Target, a PDZ domain-containing protein from Burkholderia (possibly a single domain of it): VVPAATATRAAPAMHTAAAPVGTATATRTAARPPQHGDRLGLTMHPLTDDERRSTGLPVGMMVDAVRGPAARAGIEPGDVVLELNETLLESPADVPALEANGGDVIAVLIQRNHARRFVSVRVR

Starting binder, a 116-residue nanobody: QLQLVESGGGLVQAGGSLRLSCTASGSVFFMGWFRQGPGKEREFVAVINVRGGSTYYVDSVKGRFTISRDNAKNTLYLQMNSLKSEDTAVYYCAADDGSGPSFDYWGKGTRVTVSS

Predicted starting complex, target first:
Amino acid sequence: VVPAATATRAAPAMHTAAAPVGTATATRTAARPPQHGDRLGLTMHPLTDDERRSTGLPVGMMVDAVRGPAARAGIEPGDVVLELNETLLESPADVPALEANGGDVIAVLIQRNHARRFVSVRVR
Amino acid sequence: QLQLVESGGGLVQAGGSLRLSCTASGSVFFMGWFRQGPGKEREFVAVINVRGGSTYYVDSVKGRFTISRDNAKNTLYLQMNSLKSEDTAVYYCAADDGSGPSFDYWGKGTRVTVSS
């Protein structure tokens, strides 16, 4: 008999996944990525290992600064951008193509205060 | 309340393949796979968004593992090809429903052992 596995609320270690042992963690901070999201008005960096642990997110872009369309839509520094128009963001390099393929309004999925929400950002 | 039931683990020789399955009992926002090898911390493997099918993989499995989902069956899959001994781990299905902490729901895990 295979018991139905009841989804179990994770022990705290679940939210610290992917802290690799033996990986040489050169501090991968400091080198600021080029500005991305010029149409959106977002300056972001890929989640660091510490940020992945604190947010519980395996992937996403931490917002450093907001201006223009994103600011008007209510996005704030400290938000984590997970998706543009339903496409997961892996790196800053993904953003220009996703902006170019988007219409006048881009649906941005963010995490704020451990909750997800969609934000519609009008870029015109 | 959300139940996640994994299956498909087993013993396989290096270079072999396995397909893991995970059925969810309710609505999910993201689903993914994590794993914990002997003496290691649990690590992320792959995630899929339920809505649009966008995926993301840890670098060590890119090109070898494929995450996919059958929305009608509410079932997540992980096709694991070209398995290596370092892939030996307990594999966990995980999900979140979009309203609480990320990946707040977990299955019991299914063991994968890759022998040489």

The site combined target strands (L82, E83, L109, Q111, R116, F118) with loops around L57 and L88 and part of the N-terminal stretch. Numbering is sequential along each chain and follows no antibody scheme. In the starting model, binder F29 and F30 in CDR1 rested on target L109, CDR2 faced the acidic stretch from target E83 to E90, and CDR3 reached target P58, Q111 and R116.

All structures and binding effects below were predicted by a model, and experiments might show something different. Each candidate was made from, and compared with, the best design at that point, called the parent.

S102Q, in CDR3, was predicted to be strongly deleterious. The binder's serine had hydrogen-bonded to target Q111, and with glutamine the nanobody could not be placed reliably. Glutamine can also form hydrogen bonds, so its extra length may have been the difficulty.

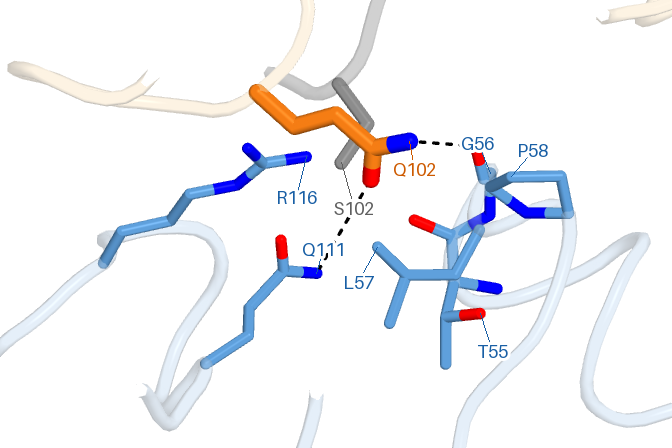
S102Q beside target L57, Q111 and R116, with the old side chain gray, the new one orange and target residues blue. Only one of the repeated predictions is pictured each time, with dashes for its possible hydrogen bonds; only those that persist from model to model count as bonds in the text.

The calculation heavily disfavored D96Q, also in CDR3. Binder D96 had formed a salt bridge with target R116, and the candidate had no dependable pose. Glutamine is polar but uncharged, which suggested that the negative charge opposite the arginine mattered.

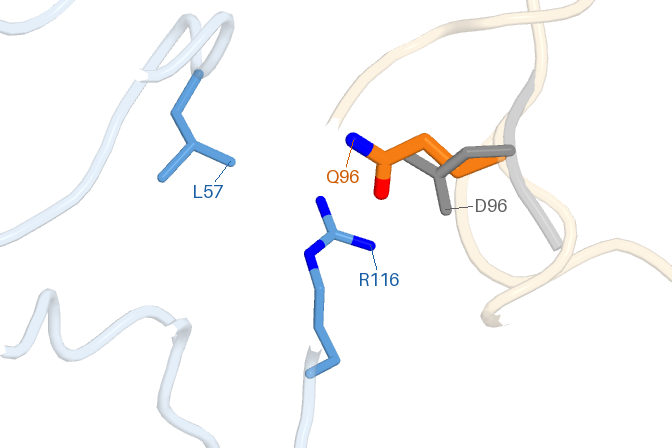
D96Q laid onto the parent's pose, with target L57 and R116.

S102Y gave a large predicted loss. It replaced the serine that bonded to target Q111, and no trustworthy complex emerged. Tyrosine keeps a hydroxyl but carries it at the far end of a rigid ring, probably too far out to do the same job.

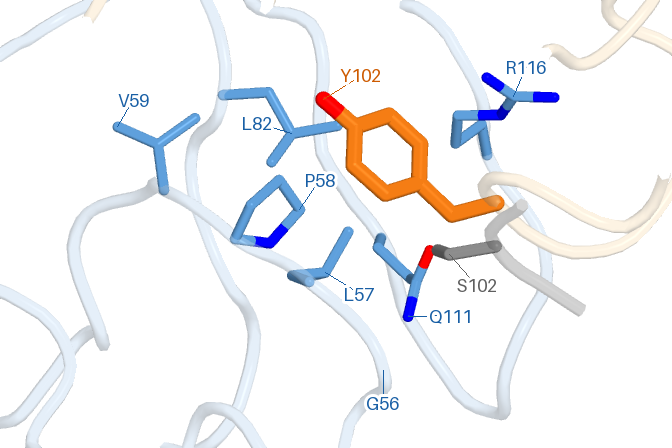
S102Y among target L57, P58, L82, Q111 and R116.

In CDR2, N49P was predicted to be very damaging. Binder N49 had hydrogen-bonded to target E83 and to the backbone of target E86, whereas the candidate's placement was uncertain. Proline cannot donate these bonds and also restricts the backbone, and either effect could have contributed.

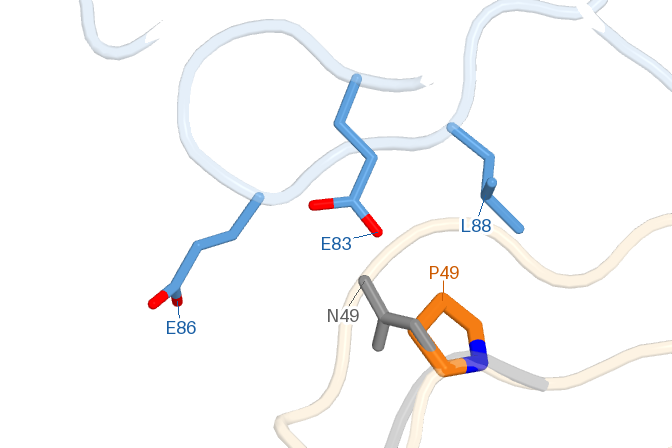
N49P overlaid on the parent's pose, near target E83, E86 and L88.

F30Y, in CDR1, was favored by the calculation and became the parent. The phenylalanine had packed against target E83, L88, L109 and R116. Tyrosine kept that packing except at L109 and added a hydrogen bond to E83, while binder K108 lost its contact with target A5. A ring lying beside a carboxylate is a natural place for a hydroxyl, and the new bond plausibly outweighed the lost contacts.

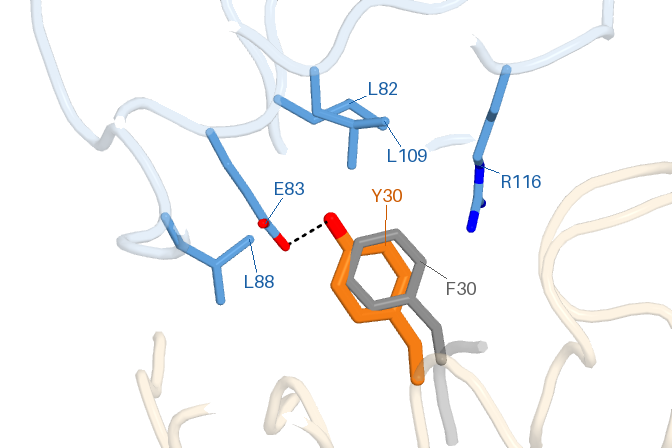
F30Y with target E83, L88, L109 and R116.

F29L, S54K and G98Q together produced a large predicted loss, with no reliable pose. Binder F29 had covered target L109 and F118, and binder S54 had sat against target T87 and L88, bonding to the latter's backbone. Binder G98 had only grazed target R116. A smaller hydrophobe, a long lysine in a close contact or a less flexible CDR3 could each have been responsible.

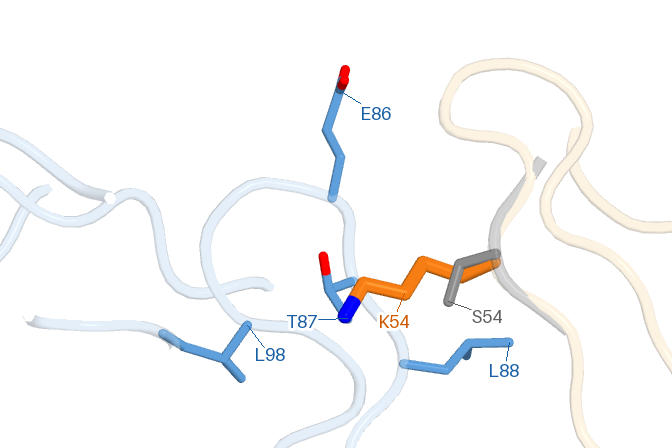
S54K placed on the parent's pose, beside target E86, T87 and L88.

The combination of V28P, G100S and S102E was strongly disfavored. Binder V28 had made no lasting contact, and binder G100 had just brushed target H114. In this parent, binder S102 lay against target L57 and hydrogen-bonded to target Q111 and R116. The candidate gave no credible complex. Trouble from a longer side chain at 102 would have matched the earlier swaps there, but the other changes could not be excluded.

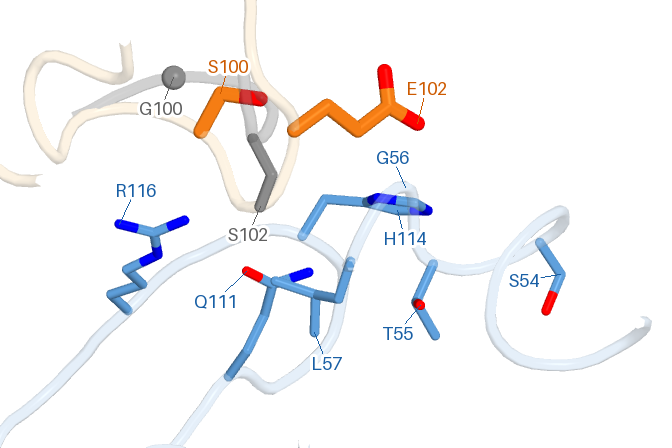
S102E and G100S laid onto the parent's pose, with target L57, Q111, H114 and R116.

The combination of Y56R, P101L and S102F was predicted to be advantageous, and all three swaps were carried forward. Binder Y56, at the end of CDR2, had rested on target V59 and E90. Arginine kept those contacts, packed against target L88 and bonded to its backbone, and formed salt bridges with target E90 and D94.

Binder L101 reached target H114, where proline had made no steady contact. Binder F102 traded the serine's hydrogen bonds for packing across target L57, P58 and L82, and framework F44 picked up target V59. A positive charge suited the acidic patch, although this candidate alone could not assign the gain to any one swap.

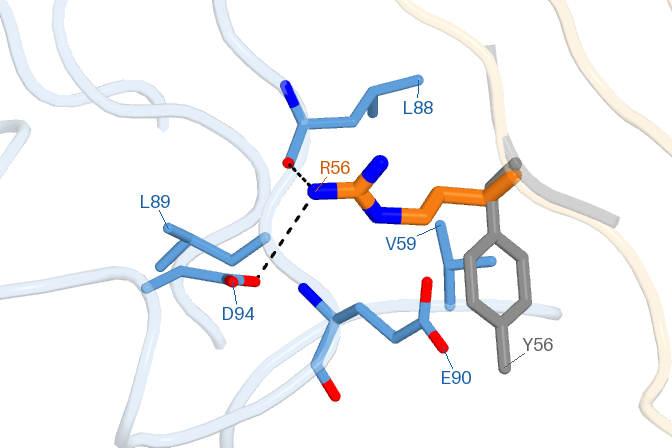
Y56R with target V59, L88, E90 and D94.

R56G was predicted to be deleterious, so arginine stayed. Glycine gave up the salt bridges to target E90 and D94 and the bond to the target L88 backbone, leaving only faint contact with L88 and E90. A new hydrogen bond from the backbone of binder Y57 to target E90 apparently did not compensate.

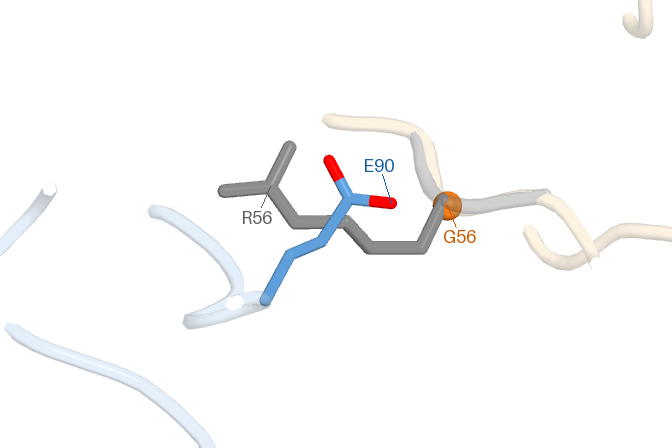
R56G near target E90, with the parent laid onto the candidate's pose.

A large predicted loss followed from R51S, D96N and G100A. In the parent, binder R51 had formed salt bridges with target E83 and E86, while binder D96 and the backbone of binder G100 had both engaged target R116. The candidate could not be positioned with confidence. Removing charge pairs from both CDR2 and CDR3 was a plausible cause, though the swaps' separate effects were unresolved.

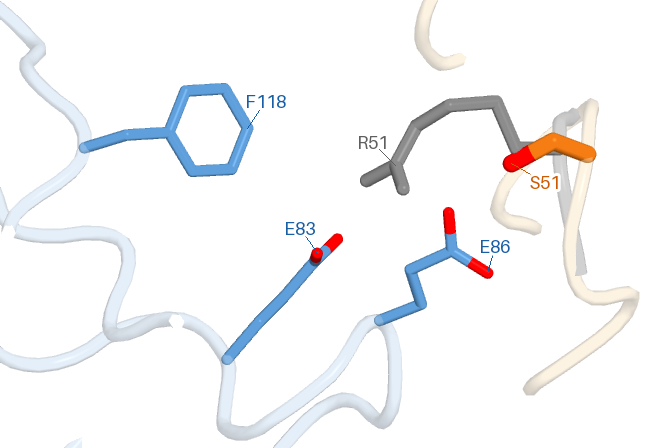
R51S superposed on the parent's pose, with target E83, E86 and F118.

R51N on its own was disfavored by the calculation. The arginine's salt bridges to target E83 and E86 disappeared, asparagine found no stable partner, and the binder shifted on the target. A short, neutral amide seemed to lack the reach and charge that these glutamates called for.

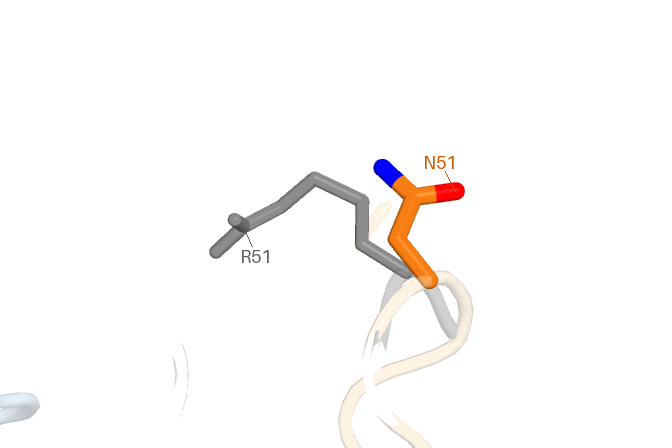
R51N with the parent laid onto the candidate's pose and no target residue close enough to draw.

F102S, which restored the starting residue, brought a large predicted gain and became the parent. The phenylalanine had lain on target L57, P58 and L82. Serine tucked against target G56 and L57 and hydrogen-bonded to target Q111, R116 and the T55 backbone. Elsewhere, binder N49 gained packing on target L88, and binder L101 lost its contact with target H114.

This spot appeared to reward a compact hydroxyl more than hydrophobic bulk. The result also implied that the earlier triple swap had been favored despite S102F.

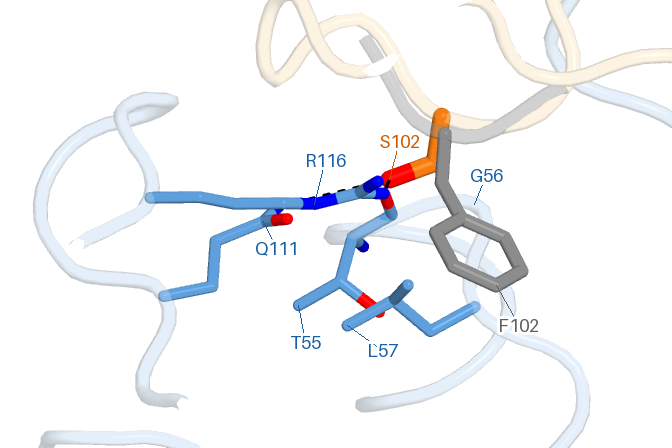
F102S among target T55, G56, L57, Q111 and R116, with the parent laid onto the candidate's pose.

S102I was predicted to be damaging. Isoleucine still touched target L57 but could not make the serine's hydrogen bonds to target T55, Q111 and R116. Binder R56 regained a salt bridge to target E90, apparently too little to offset this. As with phenylalanine, nonpolar contact seemed a poor exchange for the polar network.

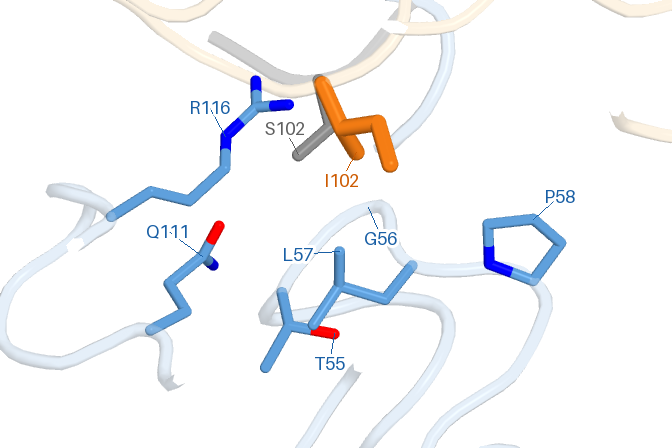
S102I beside target T55, L57, Q111 and R116.

The calculation strongly disfavored R56Y, a return to the starting tyrosine. The ring packed on target V59 and E90 but lacked the arginine's salt bridge to target D94 and its bond to the target L88 backbone. The pose moved, and binder N49 lost its packing on target L88 while binder S102 lost its bond to target T55. Binder Y30 gained contact with target R116, and binder D59 no longer sat near the like-charged target E90, yet neither change made up the difference. This single swap isolated the predicted advantage of arginine over tyrosine at 56.

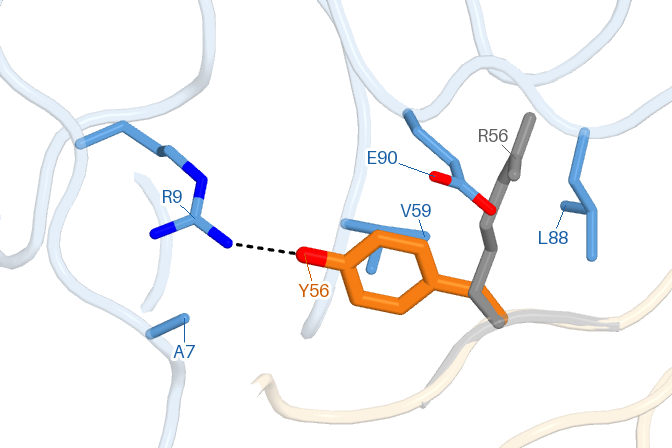
R56Y near target V59, L88 and E90, with the parent overlaid on the candidate's pose.

Together, N49S, R56Y and G100S were predicted to be highly deleterious, and no convincing pose was found. Binder N49 had held target E83, E86 and L88, binder R56 had engaged target L88, E90 and D94, and binder G100 had only skimmed the surface around target H114. R56Y had already been costly alone on this parent, so the part played by the serines remained unclear.

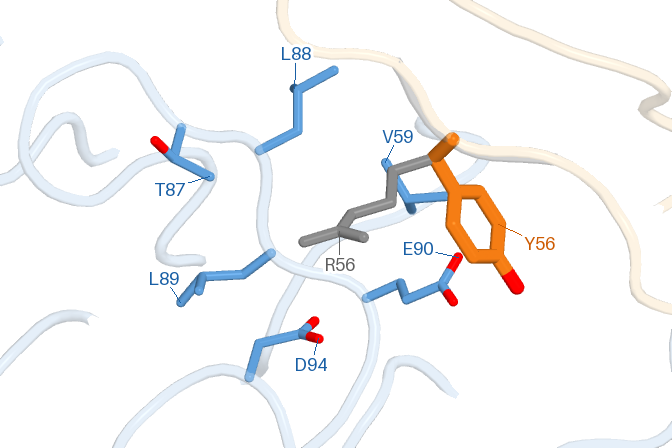
R56Y laid onto the parent's pose, with target V59, L88, E90 and D94.

N49S, G100S and S102F also amounted to a large predicted loss. Binder S49 kept a hydrogen bond to target E83 but lost the asparagine's contacts with target E86 and L88. Binder S100, like glycine, made only marginal contact. Binder F102 leaned on target G56, L57 and R116 without the serine's hydrogen bonds.

In the shifted pose, binder Y30 no longer packed on target E83, although binder R51 gained packing on target E86 and F118 and binder R56 paired with target E90. The earlier comparison at 102 made phenylalanine a likely contributor, without clearing the other swaps.

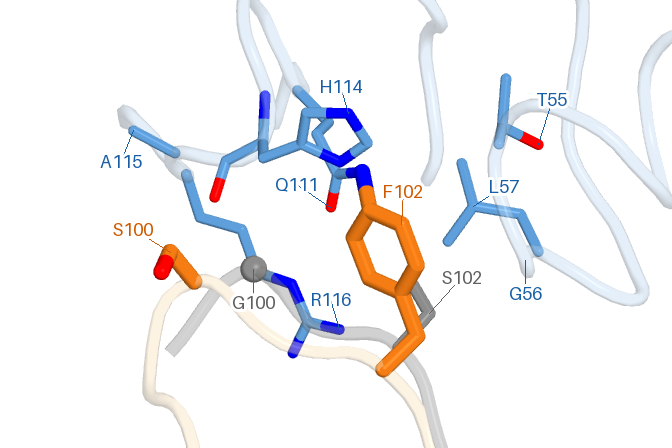
S102F and G100S with target G56, L57, H114, A115 and R116.

F29I, in CDR1, was predicted to be severely damaging. The binder's phenylalanine had rested against target L109 and R116, and with isoleucine the complex could not be modelled reliably. Both residues are hydrophobic, so the ring's flat shape and longer reach probably mattered, whether for covering the target or for supporting the loop.

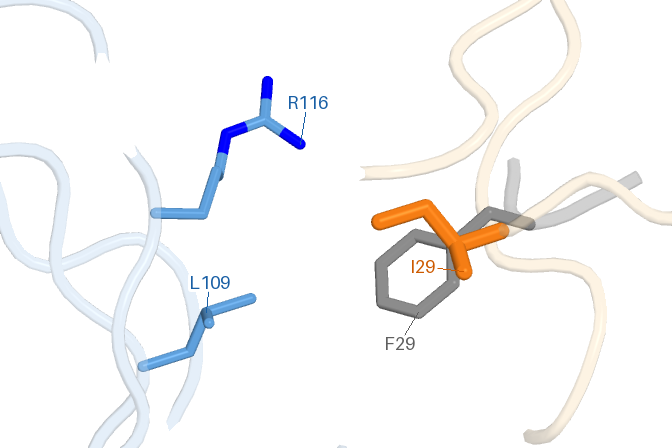
F29I next to target L109 and R116.

The best design overall was the parent produced by F102S: QLQLVESGGGLVQAGGSLRLSCTASGSVFYMGWFRQGPGKEREFVAVINVRGGSTRYVDSVKGRFTISRDNAKNTLYLQMNSLKSEDTAVYYCAADDGSGLSFDYWGKGTRVTVSS

It differed from the start by F30Y, Y56R and P101L, showed a large predicted gain over it, and had a confidently modelled interface. P101L was never tested alone and made no steady contact in the final model, so its contribution remained unknown.

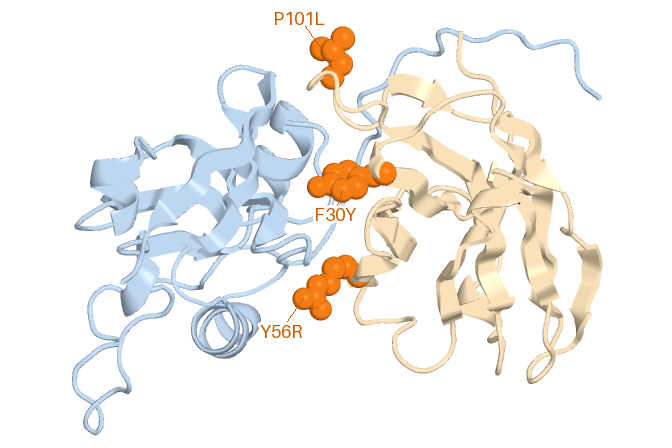
The whole final complex, with the target pale blue, the binder pale orange and side chains that differ from the start as orange spheres.

The predictions favored a binder that met the target's acidic stretch with long cationic side chains and hydrogen-bond donors. That meant arginine at 51 for target E83 and E86, arginine at 56 for target D94 and the L88 backbone, and tyrosine at 30 and asparagine at 49 for target E83. Around target R116, they favored phenylalanine at binder position 29, a negative charge at 96, and a small serine at 102 that also bonded to target T55 and Q111. Binder S54, F34, F44, F103 and W106 added modelled packing, though none was varied alone.

The changes to avoid, by these predictions, were neutralizing binder positions 51, 56 or 96, putting proline at 49, exchanging the ring at 29 for a branched chain, and enlarging residue 102, whether with a polar or a hydrophobic side chain.